A proline sits in a loop of the target, a DUF4087 domain-containing protein from Pseudomonadota, and the aromatic side chains of a nanobody gather around its ring. All structures and binding effects described here are computed, not measured.

Target sequence: MGKSVLYKRCASASASTASGDKSAAGQAENRCGWLVNPTPGNWWLVDKDAMWVFATQGNAEGAVAAGMDKLPDFDPTQYVNSNGNYGYGCACVKLITDPATRTVKSITGGKTLPLATCRKDKSLPAESKL

Starting nanobody: QVQLVETGGGLVQPGGSLRLSCAASGFTISDYVTGWARQVPGKGLEWVSYIETDGSINYQDSVKGRFTISRDNAKSTVYLQMNSLKPEDTAVYYCATFDGRPISPKGRVSWGQGTQVTVSS

Predicted complex (target, then binder):
Amino acid sequence: MGKSVLYKRCASASASTASGDKSAAGQAENRCGWLVNPTPGNWWLVDKDAMWVFATQGNAEGAVAAGMDKLPDFDPTQYVNSNGNYGYGCACVKLITDPATRTVKSITGGKTLPLATCRKDKSLPAESKL
Amino acid sequence: QVQLVETGGGLVQPGGSLRLSCAASGFTISDYVTGWARQVPGKGLEWVSYIETDGSINYQDSVKGRFTISRDNAKSTVYLQMNSLKPEDTAVYYCATFDGRPISPKGRVSWGQGTQVTVSS
């Protein structure tokens, strides 16, 4: 599942727009969940709220790209190879988002976590759905 | 500077074959993940096949058994042999390289200009 498959999931969950604008203005949110890398250059974080796309086909914008360069590599023992050398791990990532569109405006930091941390978190999707 | 130039696209009937070539320059192709992605009309860009730096080969499920990727390191060229083509294979095909590593969020994909493949009766 999800090997060479099209990853482009529009976060076009056309969620209600508007009101989150004020609370998210410029302030980083620490979001934790499955950090997924199913194919080269494709990255997103799946947390309890949404799928937060960082890069598709190697395209990441300015502050997002710069922030991704600051994220640590996974420990290979804490990474699931669900597609050859690619897959997912557990992480917390500090994001500045546009809540009206559920998009990532920048990444300001993050850390990897043991797989067990995400596996114990019942608010997250099951690994079989990654 | 990385440069990727695709050739070999065209119009073909269902069941036909095409061979795409990608001439690469500005880097050593065996040092990077190299392969093919496609832009299907009305859909996003998706990986079709790629060769990892360790030589392992990956195919999208929908093309397994029909497409074969290969490379010639001496000619700095990557090929995609496409057999048993179907209308749903119609897309712009891009040669691509990735300079990162698995497990690392660092790295960028570089793309060629693309070559059109149209499978139509």

Numbering is sequential along each chain, with no antibody scheme. The target's proline is Pro40, met by binder Trp47, Tyr50 and Phe98. The binder's CDR3 loop also pairs its backbone with target Phe74 and forms salt bridges to Asp69 and Asp73. Each step modifies the best design so far, called the parent.

Step 1 is Y50W, and predicted affinity stays about level with the parent's. Binder Tyr50, in CDR2, rests against target Pro40 and Tyr86. Tryptophan keeps both contacts and reaches Thr39, so the larger ring seems to fit without adding much. The parent is retained.

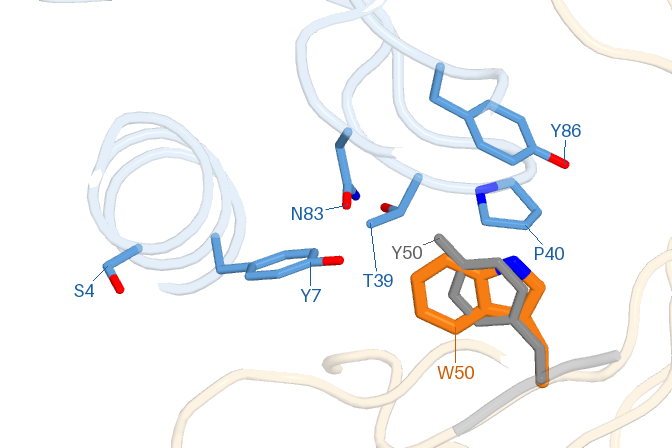
Y50W near target Thr39, Pro40 and Tyr86, with the old side chain gray, the new one orange and target residues blue. Dashes in these pictures mark polar contacts in a single prediction; some don't hold up in repeat predictions, and the text doesn't count them.

In step 2, F98S is predicted to make the nanobody bind far worse. Phe98, in CDR3, covers target Pro40 and Gly41, whereas serine only grazes Pro40. Losing that broad nonpolar surface is the likely cost, even though binder Val33 now meets the proline.

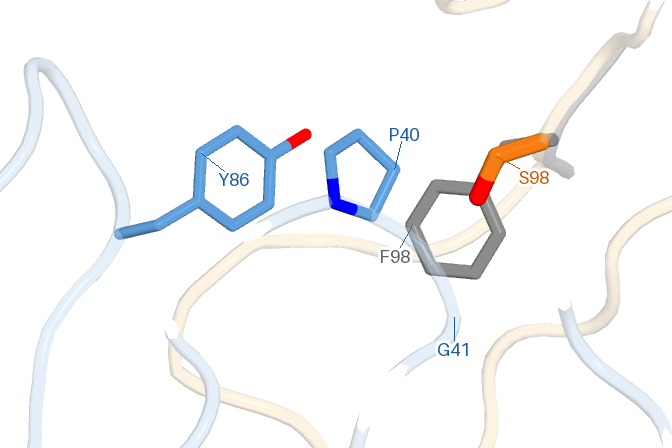
F98S beside target Pro40, Gly41 and Tyr86.

Step 3, F98I, leaves a much weaker predicted binder. Isoleucine still lies against target Pro40 but loses Gly41. Hydrophobicity alone appears insufficient, perhaps because a branched side chain cannot span this loop as a flat ring does.

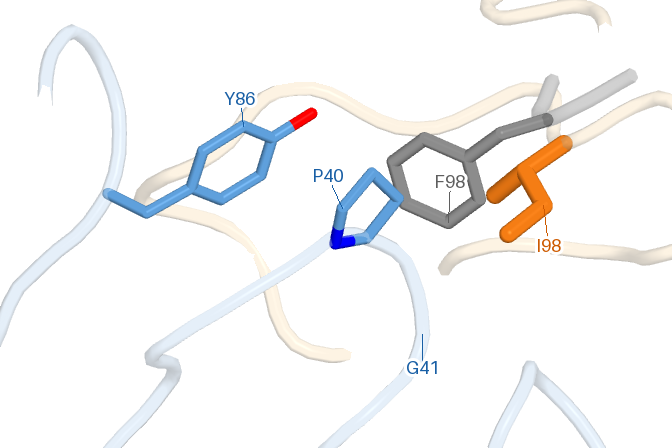
F98I beside target Pro40, Gly41 and Tyr86.

With Y50D+R101S in step 4, computed binding goes down sharply. The substitutions remove the binder's ring against target Pro40 and Tyr86, and a CDR3 salt bridge to target Asp73. Both add net negative charge, which may be unwelcome at an acidic site, but the variant cannot be placed reliably and their effects cannot be separated.

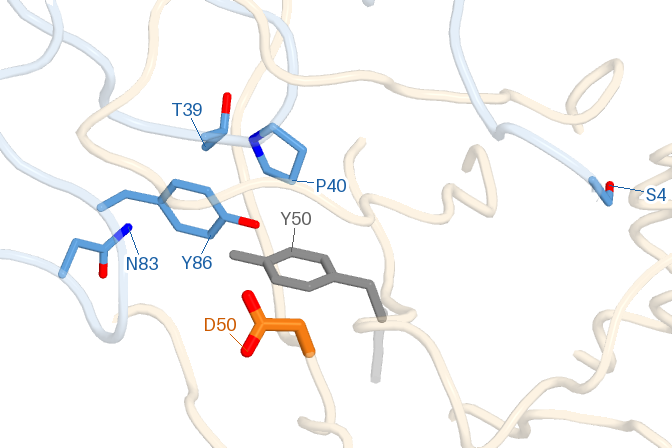
Y50D near target Thr39, Pro40, Asn83 and Tyr86.

In step 5, modelled binding by the E52L+I103F variant trails the parent's by a wide margin. In the parent, CDR2 Glu52 hydrogen-bonds to target Tyr86, while CDR3 Ile103 pairs its backbone with target Phe74 and leans on Pro76 and Tyr79. Leucine cannot make the glutamate's bond, and phenylalanine changes the shape at 103. With no dependable model of the complex, either could be responsible.

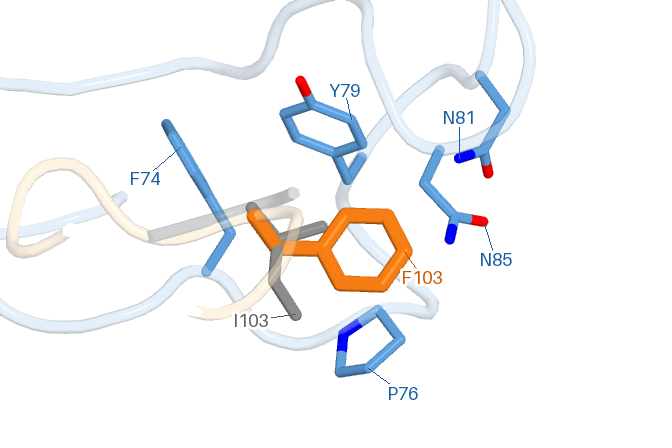
I103F near target Phe74, Pro76 and Tyr79.

Step 6 gives the mutant P102L+S104Y, whose predicted binding is greatly diminished. In the parent's CDR3, Pro102 lies against target Asn85 and Tyr86, and Ser104 hydrogen-bonds to target Asp73. Exchanging a rigid residue and a small one for bulkier side chains may distort the loop, though the new contacts are uncertain.

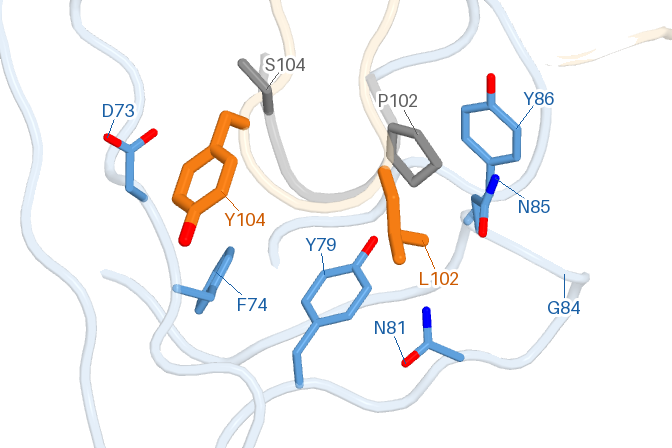
P102L+S104Y with target Asp73, Phe74, Asn85 and Tyr86.

For the F98S+I103Y variant of step 7, computed affinity stays roughly level. Binder Ser98 again only brushes target Pro40. The new Tyr103 keeps the isoleucine's contacts, adds packing against target Phe74 and hydrogen-bonds to Asn81, although binder Pro102 leaves target Tyr86. Since F98S alone is very costly in this same parent, I103Y appears to compensate, plausibly through its ring and polar tip. The starting design remains the parent.

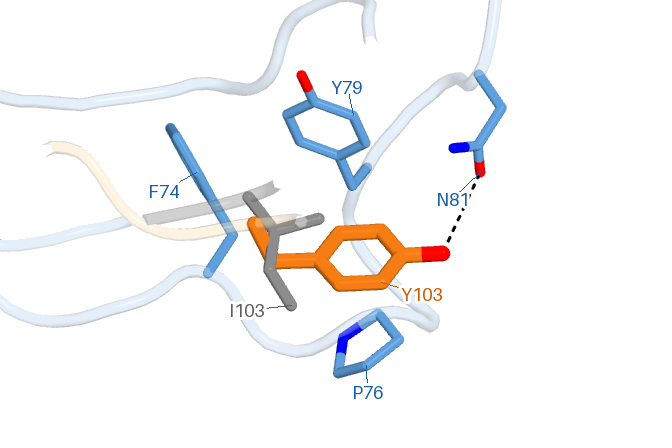
I103Y among target Phe74, Pro76, Tyr79 and Asn81.

In step 8, V109I is expected to make the nanobody bind better. At this CDR3 position, valine and isoleucine both touch target Gln57 and Gly58, so the contacts do not explain the gain. The extra carbon may simply fill the space more snugly. V109I is carried forward.

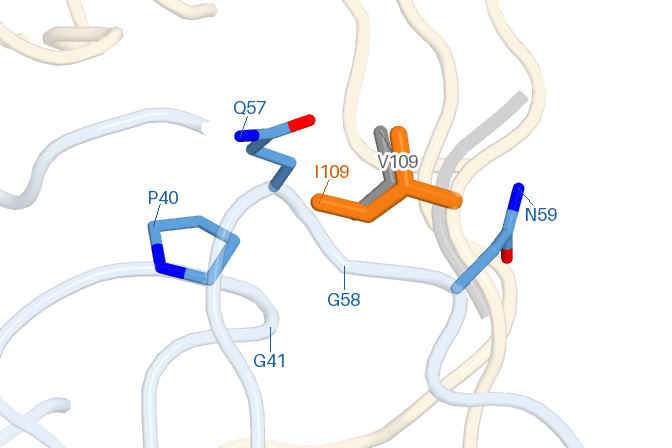
V109I near target Pro40, Gly41, Gln57 and Gly58.

Step 9, E52N+I103G, yields a far weaker binder in the prediction. Binder Asn52 only skims target Tyr86, where glutamate lay firmly. Binder Gly103 loses the backbone bond to target Phe74 and the close fit against Phe74, Pro76 and Tyr79, and the nanobody shifts on the target. Glycine's flexibility and missing side chain could loosen CDR3, but the shorter residue at 52 may contribute too.

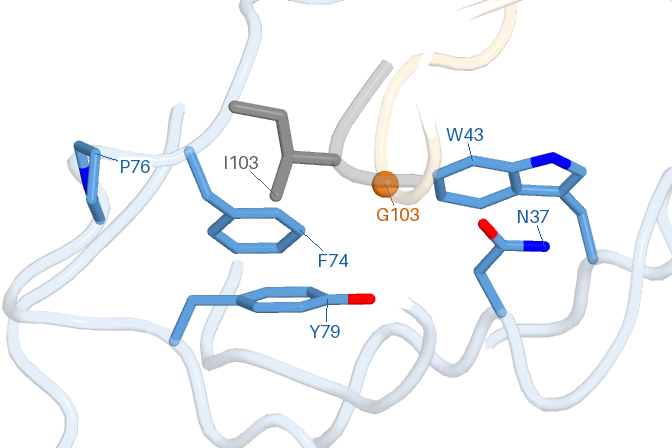
I103G with target Trp43, Phe74, Pro76 and Tyr79.

With S104D in step 10, predicted binding drops steeply. Binder Ser104 hydrogen-bonds to target Asp73, and aspartate would set one carboxylate beside another. No trustworthy arrangement emerges, but a lost hydrogen bond together with charge repulsion is a reasonable inference.

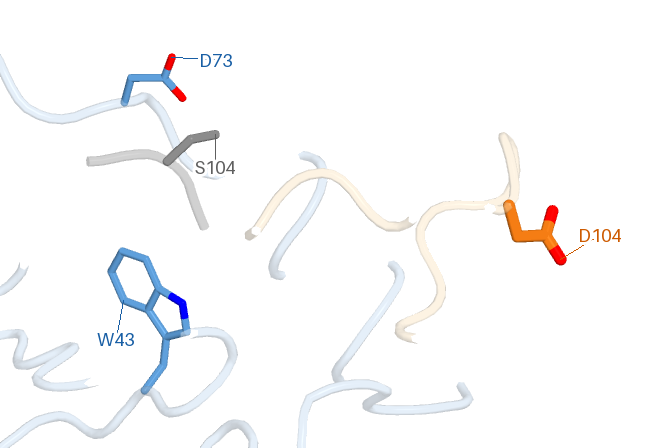
S104D laid onto the parent's pose, beside target Trp43 and Asp73.

In step 11, computed binding by the P102V variant falls far short of the parent's. Valine is similar in size to the proline that meets target Asn85 and Tyr86, but it lacks the ring that restrains the backbone. The variant's placement is unresolved; the result suggests that binder Pro102 helps hold CDR3 in shape.

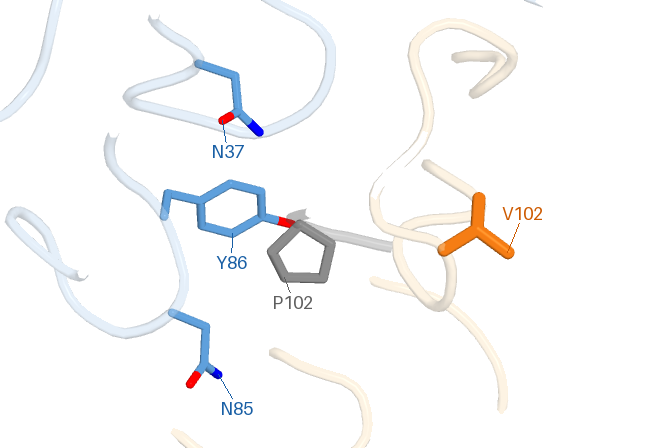
P102V laid onto the parent's pose, near target Asn37, Asn85 and Tyr86.

Step 12 gives the mutant F98E+I103R, and its predicted binding is enhanced. Binder Glu98 stays against target Pro40 and hydrogen-bonds to Tyr86 and the Gly41 backbone, bonds that neither serine nor isoleucine makes here. Binder Arg103 preserves the backbone pairing and the packing on target Phe74, Pro76 and Tyr79, and adds a hydrogen bond to the Phe74 backbone. Each side chain offers a nonpolar stem and a polar end, which may suit loops with exposed backbone.

Nearby, binder Tyr50 and Glu52 gain hydrogen bonds to target Asn83 and Asn85, respectively, while binder Pro102 parts from target Tyr86 and binder Ile109 from target Gln57. Neither substitution is tested alone, so the credit belongs to the pair, and both join V109I in the parent.

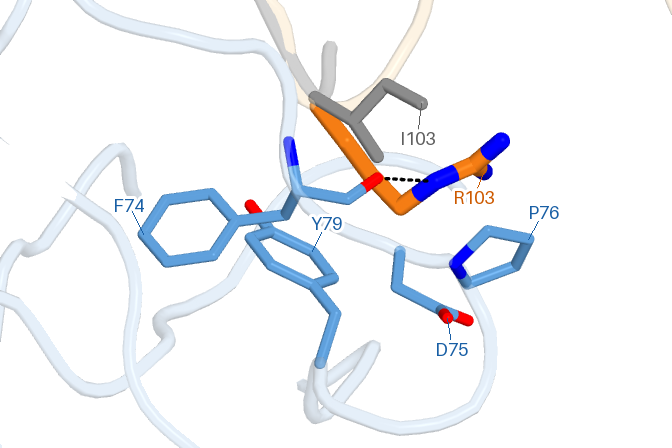
I103R among target Phe74, Asp75, Pro76 and Tyr79.

For the R103G+I109V variant of step 13, modelled affinity falls heavily. Binder Gly103 gives up the hydrogen bonds to target Phe74 and makes only glancing contacts, while Val109 touches target Pro40 and Gly41 as isoleucine does in the parent. Bonds from binder Leu45 to target Gln57 and binder Glu98 to target Gly41 also disappear. The contacts point mainly to glycine, though step 8 suggests that returning to valine costs something as well.

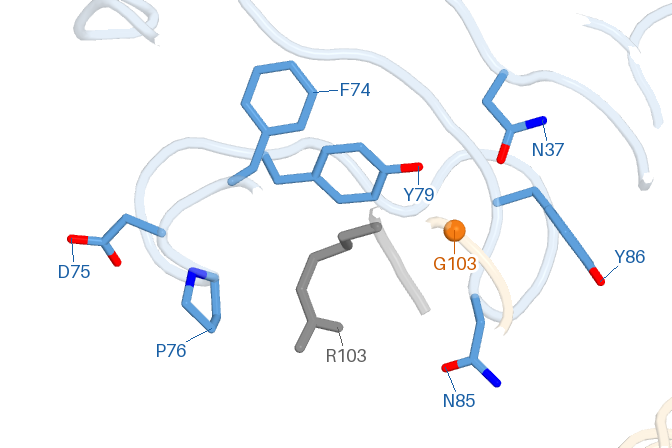
R103G near target Phe74, Pro76, Tyr79 and Asn85.

In step 14, Y50T+R103S is computed to make the nanobody bind much worse. Two short side chains replace the binder's ring on target Pro40 and Tyr86 and its long arginine along target Phe74, Pro76 and Tyr79. Both patches probably lose coverage, but the model is too uncertain to show how.

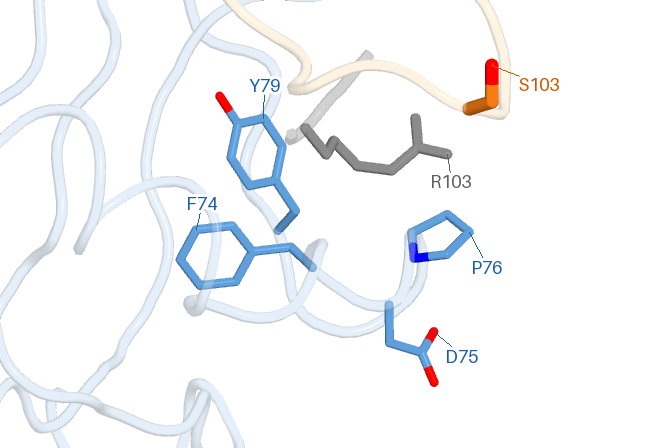
R103S laid onto the parent's pose, with target Phe74, Pro76 and Tyr79.

Step 15, Y59M+G107S, produces a stronger predicted binder. Neither position 59 in CDR2 nor 107 in CDR3 touches the target consistently, before or after, so direct contacts offer no explanation. An effect on loop conformation is possible, since serine is less flexible than glycine, but neither substitution is isolated. Both are carried forward.

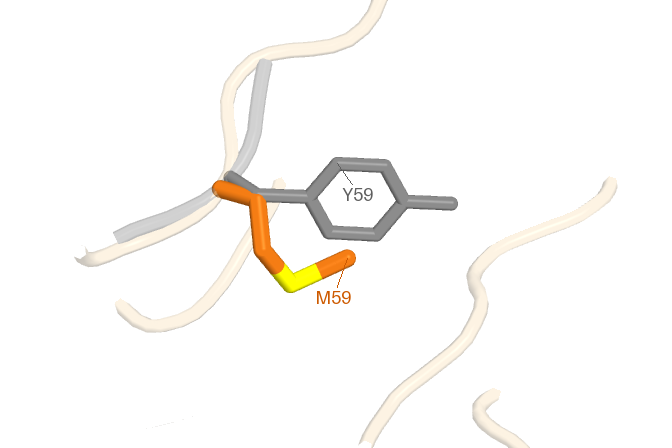
Y59M, with no target residue close enough to be drawn.

With R103G+S104R in step 16, expected binding goes down markedly. Binder Gly103 keeps the backbone pairing with target Phe74 but loses the side-chain contacts. Binder Arg104 merely rests against target Asp73, forming neither the serine's hydrogen bond nor a salt bridge, so opposite charges alone do not ensure pairing. Other contacts rearrange, and binder Glu52 and Glu98 lose hydrogen bonds to target Asn85 and Gly41. Either substitution may contribute, and the parent stands.

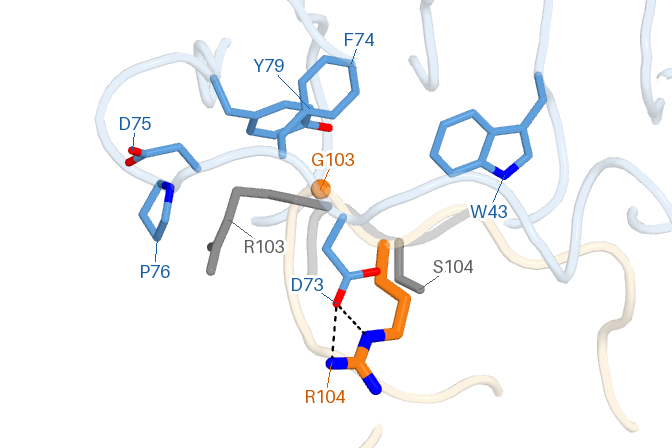
R103G+S104R with target Trp43, Asp73, Phe74, Pro76 and Tyr79.

The best design overall comes from step 15. It carries Y59M+F98E+I103R+G107S+V109I and is predicted to bind far better than the starting nanobody.

Final sequence: QVQLVETGGGLVQPGGSLRLSCAASGFTISDYVTGWARQVPGKGLEWVSYIETDGSINMQDSVKGRFTISRDNAKSTVYLQMNSLKPEDTAVYYCATEDGRPRSPKSRISWGQGTQVTVSS

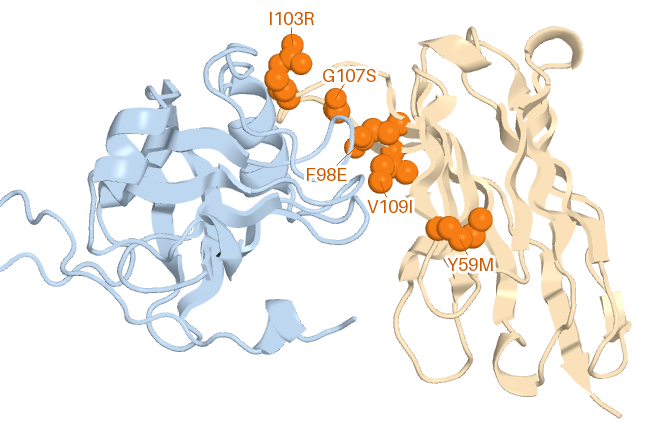
The whole final complex, with the target pale blue, the binder pale orange and side chains that differ from the start as orange spheres.

The predictions favor a binder that covers the target's loops while hydrogen-bonding to their backbones. Around target Pro40, Gly41 and Tyr86, that means an aromatic residue at binder position 50, supported by Trp47 and Glu52, and a side chain at 98 that reaches both the proline and the glycine: phenylalanine, or glutamate when paired with Arg103. Against target Phe74, Pro76 and Tyr79, binder position 103 appears to suit a large side chain with a polar tip, such as arginine or tyrosine. Isoleucine is preferred to valine at 109, and Met59 with Ser107 is favored as a pair.

Toward target Asp69 and Asp73, the favored designs present Arg101, Lys106 and Arg108, along with the small hydrogen-bond donor Ser104, on a loop that retains Pro102. The predictions argue against aspartate at 104, valine at 102, and serine or isoleucine alone at 98. They also disfavor every tested combination that places a small residue at 50 or 103.